Reshaping a nanobody against the Streptomyces protein Sle1_080

The starting design was a 122-residue nanobody modelled against Sle1_080 from Streptomyces, possibly a single domain of that protein. All structures and binding effects here are computed, not measured, and may be mistaken.

Target: MAGAPAEARREELCAWLTANNIRPKDVPLDADLYLAPHPDGTVHIHYEAFHLTADGHRHLDERGEKAAIERRSTPLLVDPPDWWEPYRKPTRQQLLDVIGKIRALHKPQPDGSGFPDSNHCGTCSQDGGDGYQYLVPWPCPTIRIIENEVNP

Starting nanobody: QVQLVESGGGLVQPGGSLRLSCAASGFISGGYTMGWYRQAPGKQRELVARFSPRGGTEYADSVKGRFTISGDNAKNTVYLQMNSLKPEDTAVYYCNAEDGSLFARPDDDDYWGQGTQVTVSS

Backbone model:
């Protein structure tokens, strides 16, 4: 926990943000700040920041009620302090939804043999060209992992 | 450069109400944590209420349920509604604006008003 003084931990986070080319003064109080994998295979810092005018000034939102805030992300260049918890923890429902989406991408399809129960995964299987196919039997490795780990 | 001007102080009987206003001039717009502090004679200045750029509020325990901070960021103005006033609320009340970023230094308050006197007495 923040057993160390809150000032020292705050300063350490500011140094970390600066090392990742994020100005700490652009990050509002209570801002969302976390690390997440990016589709390109790297880890990104996701954070809320004050939206700035062309002249570099903070400003109010469209309704004039709050600071205008935008979300930014940037590649992680320097690792965060060890004491800081860098990843957003998903809810159980969010995890189930992701698993459901992954499962839905993979569908059994008949392999054309005419035999019962001779399906292949339409998503994992590849067309080799010139009339040949590289079939992955159903259930595919992705479905097998889900079935074994989620429904043991 | 920001100047803060408080108004609305005065003399009031116990159980009464006052509304303080803090008008900011300059280019503070949506990016500062605004707050009210108070200082009674012979005592240290203490936080009363704080209002963040995202609209979050924080209150001293001694005023919870009686005082309400609110803001109009379009007018750069912060209000403190003080109800059920008690003699111990007698103090000079100061408006404060500090940088609203997560990493503003905790010992620095960027701007202070001149203060407005609140006196609660029979």
């Amino acid at each position: 926990m923040a057993g160390a003084p809150a000032e020292a931990r705050r300063e350490e986070l500011c140094a970390w943000l600066t090392a990742n080319n994020i100005r700490p003064k652009d990050v509002p109080l209570d801002a969302d700040l976390y690390l997440a994998p990016h589709p390109d295979g790297t880890v990104h810092i996701h954070y809320e920041a004050f939206h700035l005018t062309a002249d570099g000034h903070r400003h109010l939102d469209e309704r004039g009620e709050k600071a205008a805030i935008e979300r930014r992300s940037t590649p992680l260049l320097v690792d965060p302090p060890d004491w800081w918890e860098p990843y957003r923890k998903p809810t159980r429902q969010q995890l189930l939804d992701v698993i459901g989406k992954i499962r839905a991408l993979h569908k059994p399809q008949p392999d054309g043999s005419g035999f019962p129960d001779s399906n292949h995964c339409g998503t994992c299987s590849q067309d080799g060209g010139d009339g040949y196919q590289y079939l992955v039997p159903w259930p595919c490795p992705t479905i097998r992992i889900i079935e074994n780990e989620v429904n043991p | 450069q920001v100047q803060l001007v408080e108004s609305g102080g005065g003399l009031v009987q116990p159980g009464g109400s006052l509304r303080l206003s803090c008008a900011a001039s300059g280019f503070i717009s949506g990016g500062y944590t605004m707050g009210w502090y108070r200082q009674a004679p012979g005592k240290q200045r203490e936080l009363v209420a704080r209002f963040s750029p995202r609209g979050g509020t924080e209150y001293a325990d001694s005023v919870k349920g009686r005082f309400t901070i609110s803001g109009d960021n379009a007018k750069n103005t912060v209000y403190l509604q003080m109800n059920s006033l008690k003699p111990e609320d007698t103090a000079v009340y100061y408006c404060n604006a500090e940088d609203g970023s997560l990493f503003a230094r905790p010992d620095d308050d960027d701007y202070w008003g001149q203060g407005t006197q609140v006196t609660v007495s029979s």

Residues are numbered sequentially along each chain, not by an antibody scheme. In CDR3, Gly100 and Leu102 made backbone hydrogen bonds with target Leu29 and Val27, Ser101 and Phe103 lay against target Lys25 and Pro24, and Asp99 formed a salt bridge with target Arg58. The backbone of CDR1's Gly31 also bonded to that arginine. In CDR2, Pro53 paired its backbone with target Ala67 and Arg54 formed a salt bridge with target Glu48. Framework Asn73 rested on target Leu60.

The first trial, E98R in CDR3, scored above the starting design. Neither side chain held a lasting contact with the target, but binder Ser52 and Arg54 gained hydrogen bonds to target Asp30, and Arg54 met target Ile69. The charge reversal presumably acted indirectly. This design became the current lead.

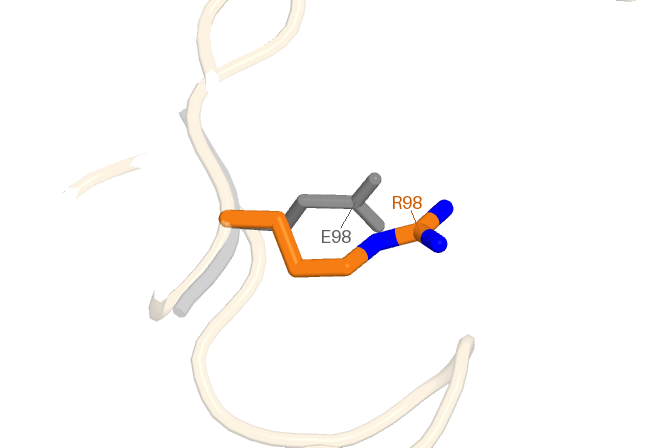
E98R, with no target residue near enough to draw; close-ups show the old side chain in gray, the new in orange and target residues in blue. Throughout, dashed lines are the polar contacts of just the one model drawn; the description keeps to bonds found in a majority of the models.

With R54N/F103Y, predicted affinity was lower than the current lead's. Binder Arg54 had stretched across target Pro28, Asp30, Glu48 and Ile69, whereas the short, neutral asparagine only grazed the surface and lost the Glu48 salt bridge. Tyr103 kept phenylalanine's contacts with target Arg10, Pro24 and Lys25. Position 54 seemed the likelier cause, though the swaps were not separated.

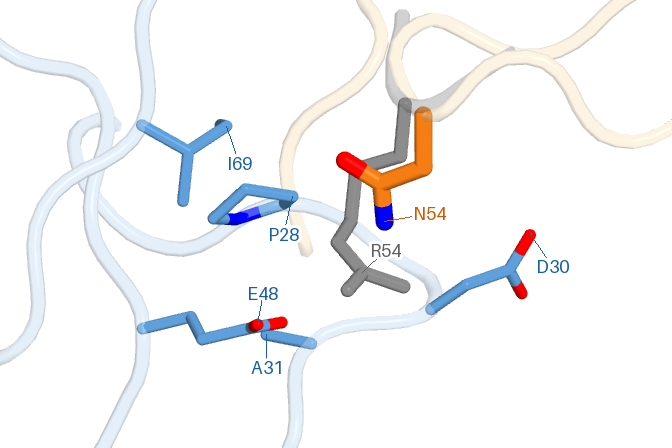
R54N with target Pro28, Asp30, Ala31, Glu48 and Ile69.

P53R was predicted to destabilize the complex severely. The binder's proline had rested on target Phe50 and bonded through its backbone to target Ala67. Arginine exchanged these contacts for a salt bridge to target Asp30, while binder Ser52 lost its bond to that aspartate. Charge pairing apparently could not replace a compact ring against an aromatic side chain.

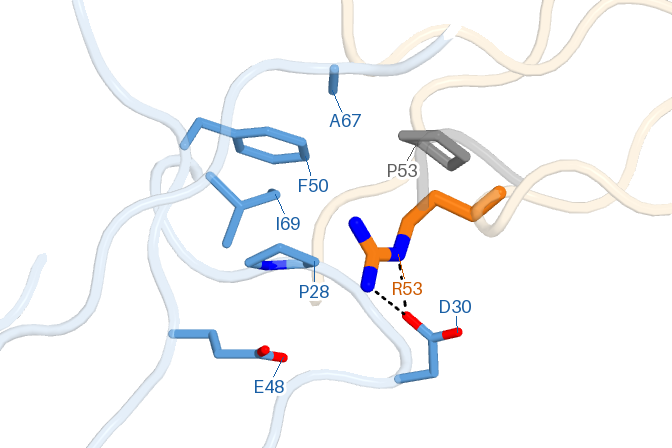
P53R with target Pro28, Asp30, Glu48, Phe50, Ala67 and Ile69.

The next trial, L102G, scored far below the current lead, and no reliable bound arrangement emerged. The binder's leucine had nestled against target Cys14, Val27 and Leu29. Glycine probably left this hydrophobic patch unfilled and loosened the backbone that had bonded to target Val27 and Arg10.

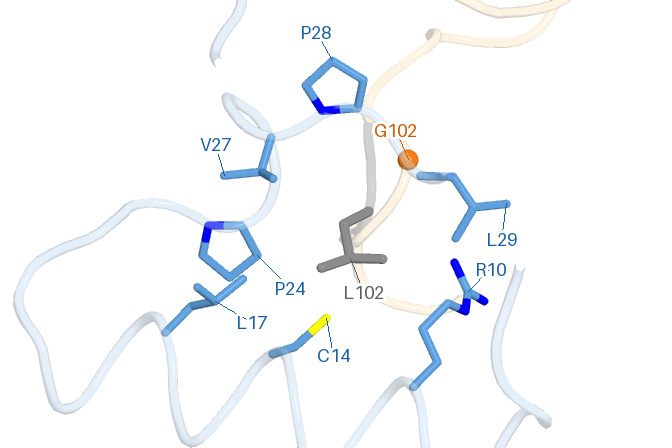
L102G with target Arg10, Cys14, Leu17, Pro24, Val27, Pro28 and Leu29.

P53Q was predicted to bind much more weakly. Glutamine found no lasting partner in place of target Phe50 and Ala67, and binder Ser52 and Arg54 lost their hydrogen bonds to target Asp30. Like P53R, this suggested that proline's rigidity helped to position its CDR2 neighbours.

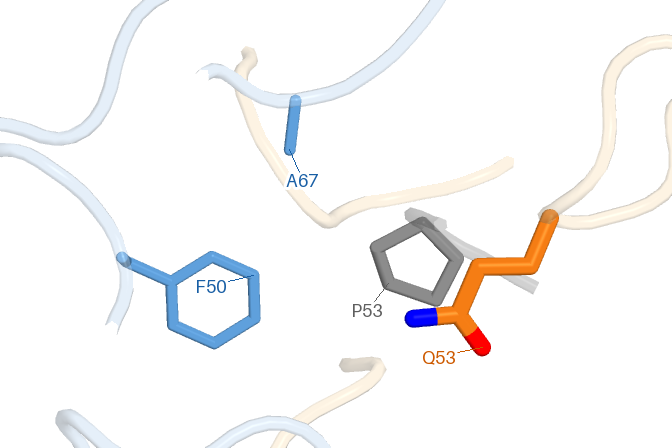
P53Q with target Phe50 and Ala67.

R54W lowered the predicted affinity. Tryptophan lay along target Pro28, Leu29 and Asp30, but gave up arginine's salt bridge to target Glu48 and its hydrogen bond to the Asp30 backbone. Bulk seemed a poor substitute for a long, positive side chain between acidic residues.

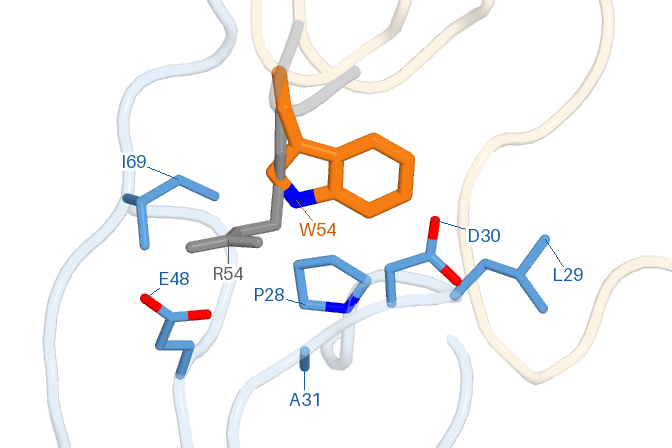
R54W with target Pro28, Leu29, Asp30, Ala31, Glu48 and Ile69.

S101T scored far below the current lead. The binder's serine had sat against target Lys25, and with threonine the nanobody could not be placed with confidence. That contact alone did not explain so large an effect from one added methyl group.

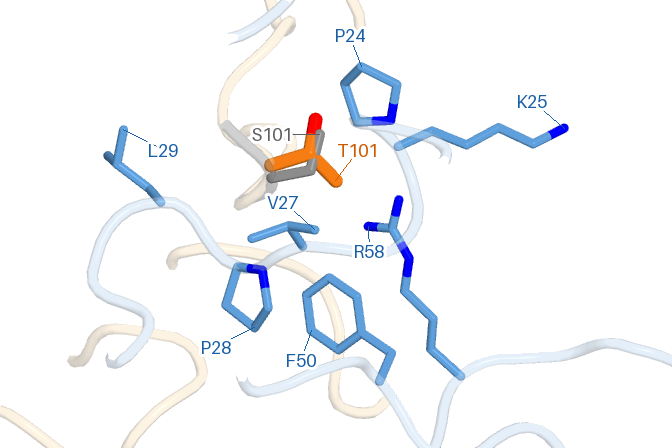
S101T with target Pro24, Lys25, Val27, Pro28, Leu29, Phe50 and Arg58.

For G100K, the prediction was weaker binding. The backbone bond to target Leu29 survived, but the lysine side chain added no contact. Salt bridges appeared from binder Arg54 to target Asp30 and from binder Arg105 to target Glu7, while CDR2 lost its Ser52 hydrogen bond and its contact with target Phe50. Accommodating a side chain may have shifted the nanobody.

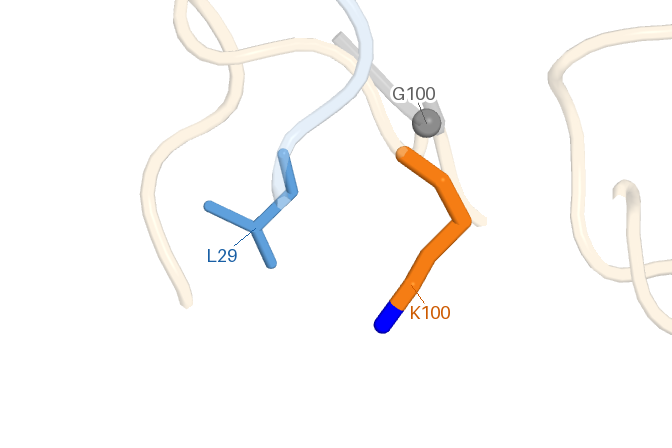
G100K with target Leu29.

G31A was predicted to destabilize the complex. Alanine kept the backbone bond to target Arg58 and added a nonpolar contact with it, and binder Ile28 reached target His59 and Leu60. However, binder Pro53, Arg54 and Leu102 lost hydrogen bonds to target Ala67, Asp30 and Arg10, respectively. The methyl group evidently offered too little in return.

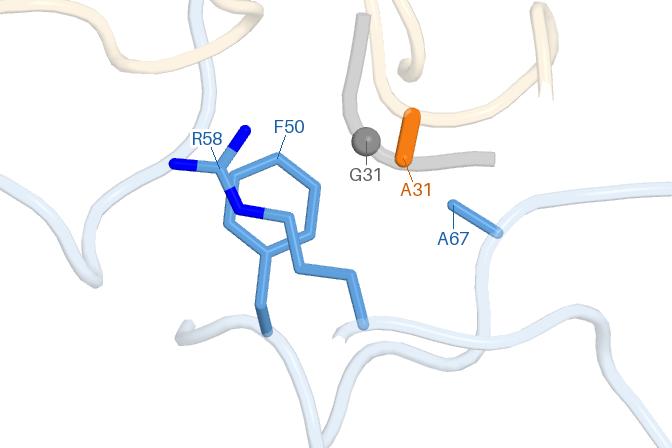
G31A with target Phe50, Arg58 and Ala67.

Predicted affinity was far lower with S101G, which removed the side chain touching target Lys25 and left no credible pose. Since threonine had done likewise, size alone was not the explanation. Serine may have supported a particular CDR3 shape.

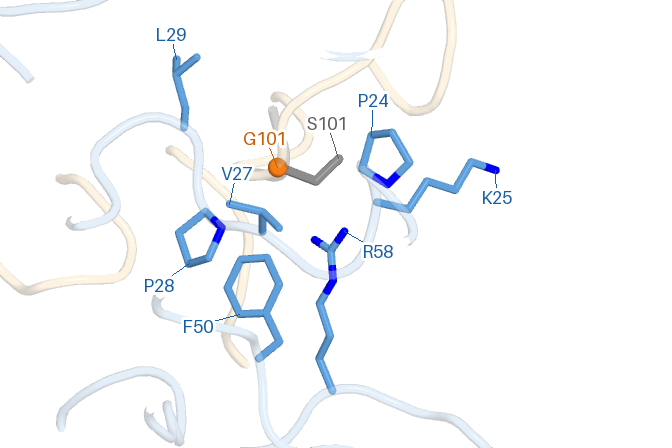
S101G with target Pro24, Lys25, Val27, Pro28, Leu29, Phe50 and Arg58.

S101W scored below the current lead. Tryptophan spread beyond target Lys25 to Cys14 and Pro24, while binder Phe103 moved from target Pro24 toward Arg10, Leu13 and Cys14, and binder Leu102 lost its bond to Arg10. The added surface perhaps made up in part for a disturbed loop.

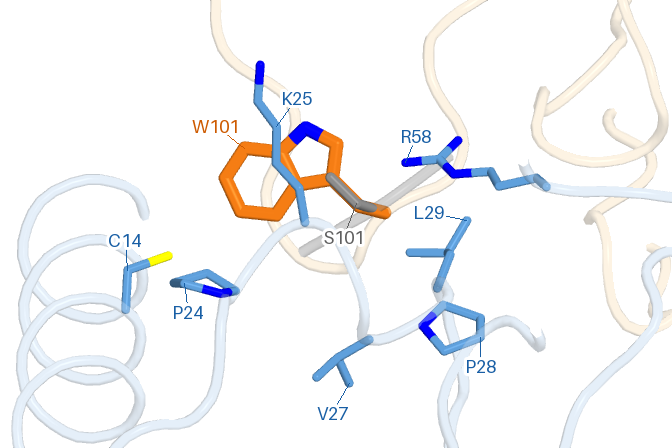
S101W with target Cys14, Pro24, Lys25, Val27, Pro28, Leu29 and Arg58.

The swap S52K was predicted to bind far more weakly. Serine had hydrogen-bonded to target Asp30, but lysine, despite its complementary charge, held no contact. Binder Pro53 also let go of target Phe50 and Ala67. The site probably had room only for a short polar group.

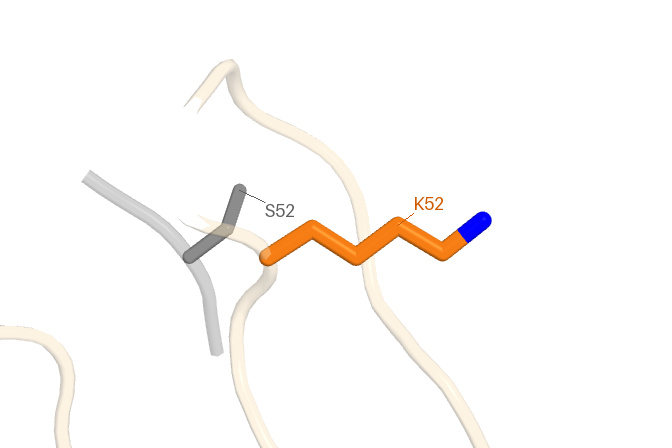
S52K, with the old binder laid onto the new pose and no target residue near enough to draw.

G31S was predicted to stabilize the complex. Serine retained the backbone bond to target Arg58, added a side-chain hydrogen bond to it, and fitted against both Arg58 and target Phe50. Binder Ile28 and Asn73 gained contacts with target Leu60 and Glu65, although binder Pro53 lost its Ala67 bond. Comparison with alanine suggested that the hydroxyl made the difference. The design, carrying E98R/G31S, became the current lead.

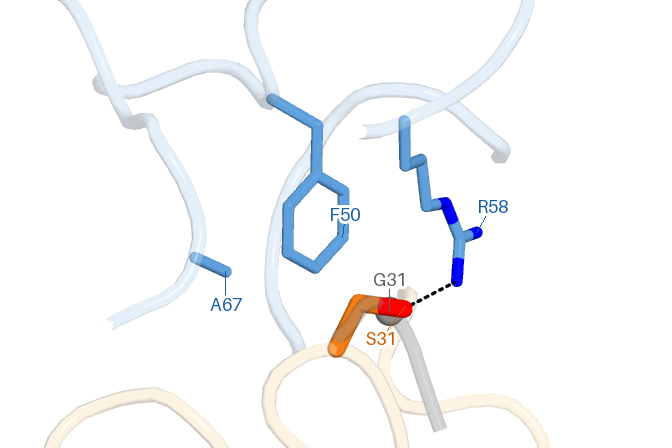
G31S with target Phe50, Arg58 and Ala67.

Y32I brought a much lower predicted affinity. The binder's tyrosine had only brushed target Arg58, and isoleucine made no lasting contact. Binder Ile28 lost target Leu60, and binder Arg54 shifted from target Glu48 toward a salt bridge with Asp30. The ring may have supported the binding loops, since its direct contact hardly accounted for the drop.

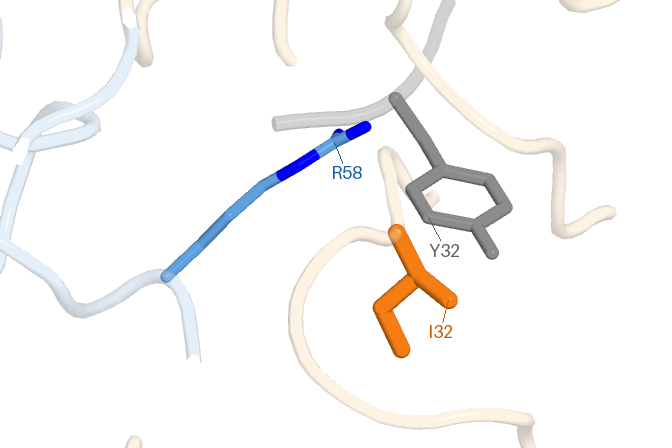
Y32I with target Arg58.

G56R/L102I scored above the current lead. Binder Arg56, like the glycine before it, merely skimmed target Asp30. Ile102 kept the backbone pairing and side-chain contact with target Val27, and exchanged leucine's contacts with target Leu29 and Arg10 for Leu13, Cys14 and Pro24. A better hydrophobic fit was plausible, but neither swap was tested alone. Both were carried forward in the new current lead.

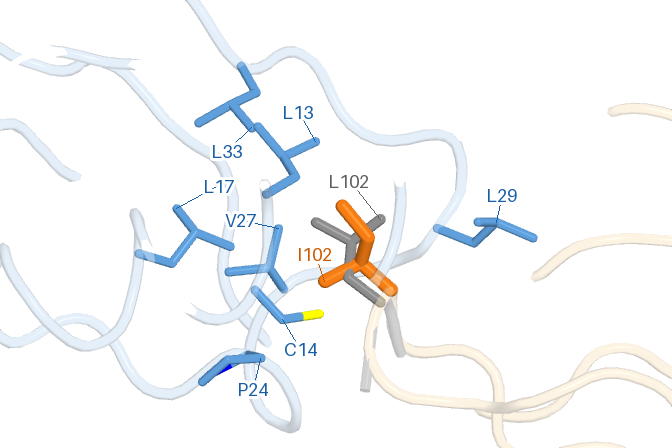
L102I with target Leu13, Cys14, Leu17, Pro24, Val27, Leu29 and Leu33.

G100A was predicted to weaken binding greatly. The backbone bond to target Leu29 persisted and some polar contacts formed elsewhere, but binder Ile28 withdrew from target Arg58 and His59, and binder Ser31 from target Phe50. As with lysine, the loop seemed to need glycine's small size or backbone freedom.

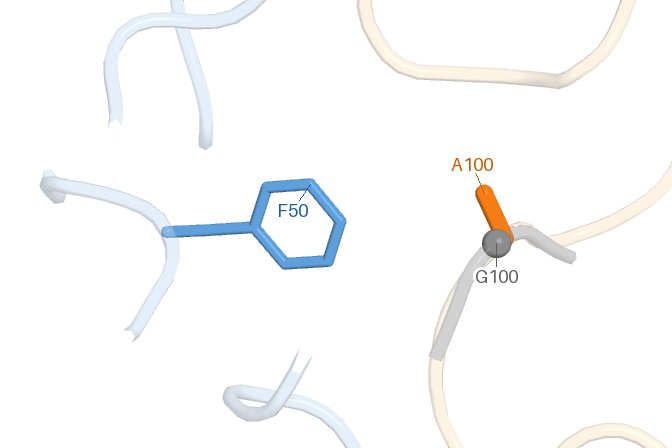
G100A with target Phe50.

G30A left the predicted affinity essentially unchanged. The binder's glycine had been in faint contact with target Ala67, and alanine settled against both Lys66 and Ala67. Extra contact with this target loop apparently added little, and the swap was not kept.

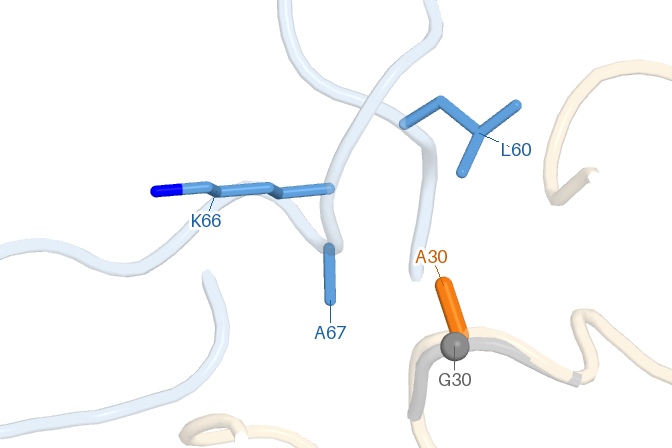
G30A with target Leu60, Lys66 and Ala67.

The best design therefore carried G31S/G56R/E98R/L102I. It was predicted to bind far more tightly than the starting nanobody, with a confidently modelled interface.

Final nanobody: QVQLVESGGGLVQPGGSLRLSCAASGFISGSYTMGWYRQAPGKQRELVARFSPRGRTEYADSVKGRFTISGDNAKNTVYLQMNSLKPEDTAVYYCNARDGSIFARPDDDDYWGQGTQVTVSS

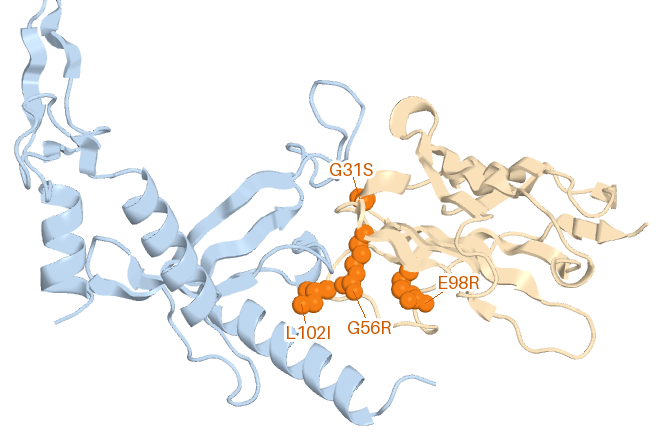
The final complex, with the target pale blue, the binder pale orange and side chains that differ from the start as orange spheres.

The predictions favor a binder whose CDR3 pairs its backbone with target Val27 and Leu29, using glycine at position 100 and serine at 101. They favor a branched hydrophobic side chain at 102, where isoleucine met target Leu13, Cys14, Pro24 and Val27, and an aromatic neighbour at 103. Target Arg58 was served by the binder's Asp99 salt bridge and Ser31 hydroxyl, with Ile28 and Tyr32 nearby. In CDR2, the preferred arrangement was a short hydrogen-bonding Ser52 for target Asp30, a rigid Pro53 for target Phe50, and a long, positive Arg54 for target Glu48. Arginine was also preferred to glutamate at binder position 98, without direct contact.

The predictions argue against long side chains at binder positions 52 and 53, any side chain at 100, replacing Ser101 or Tyr32, stripping the side chain from 102, and removing the charge at 54. Binder Arg105 remained close to the like-charged target Arg10, a possible repulsion left untested. New salt bridges or extra surface contact generally did not help when the existing loop contacts were lost in exchange.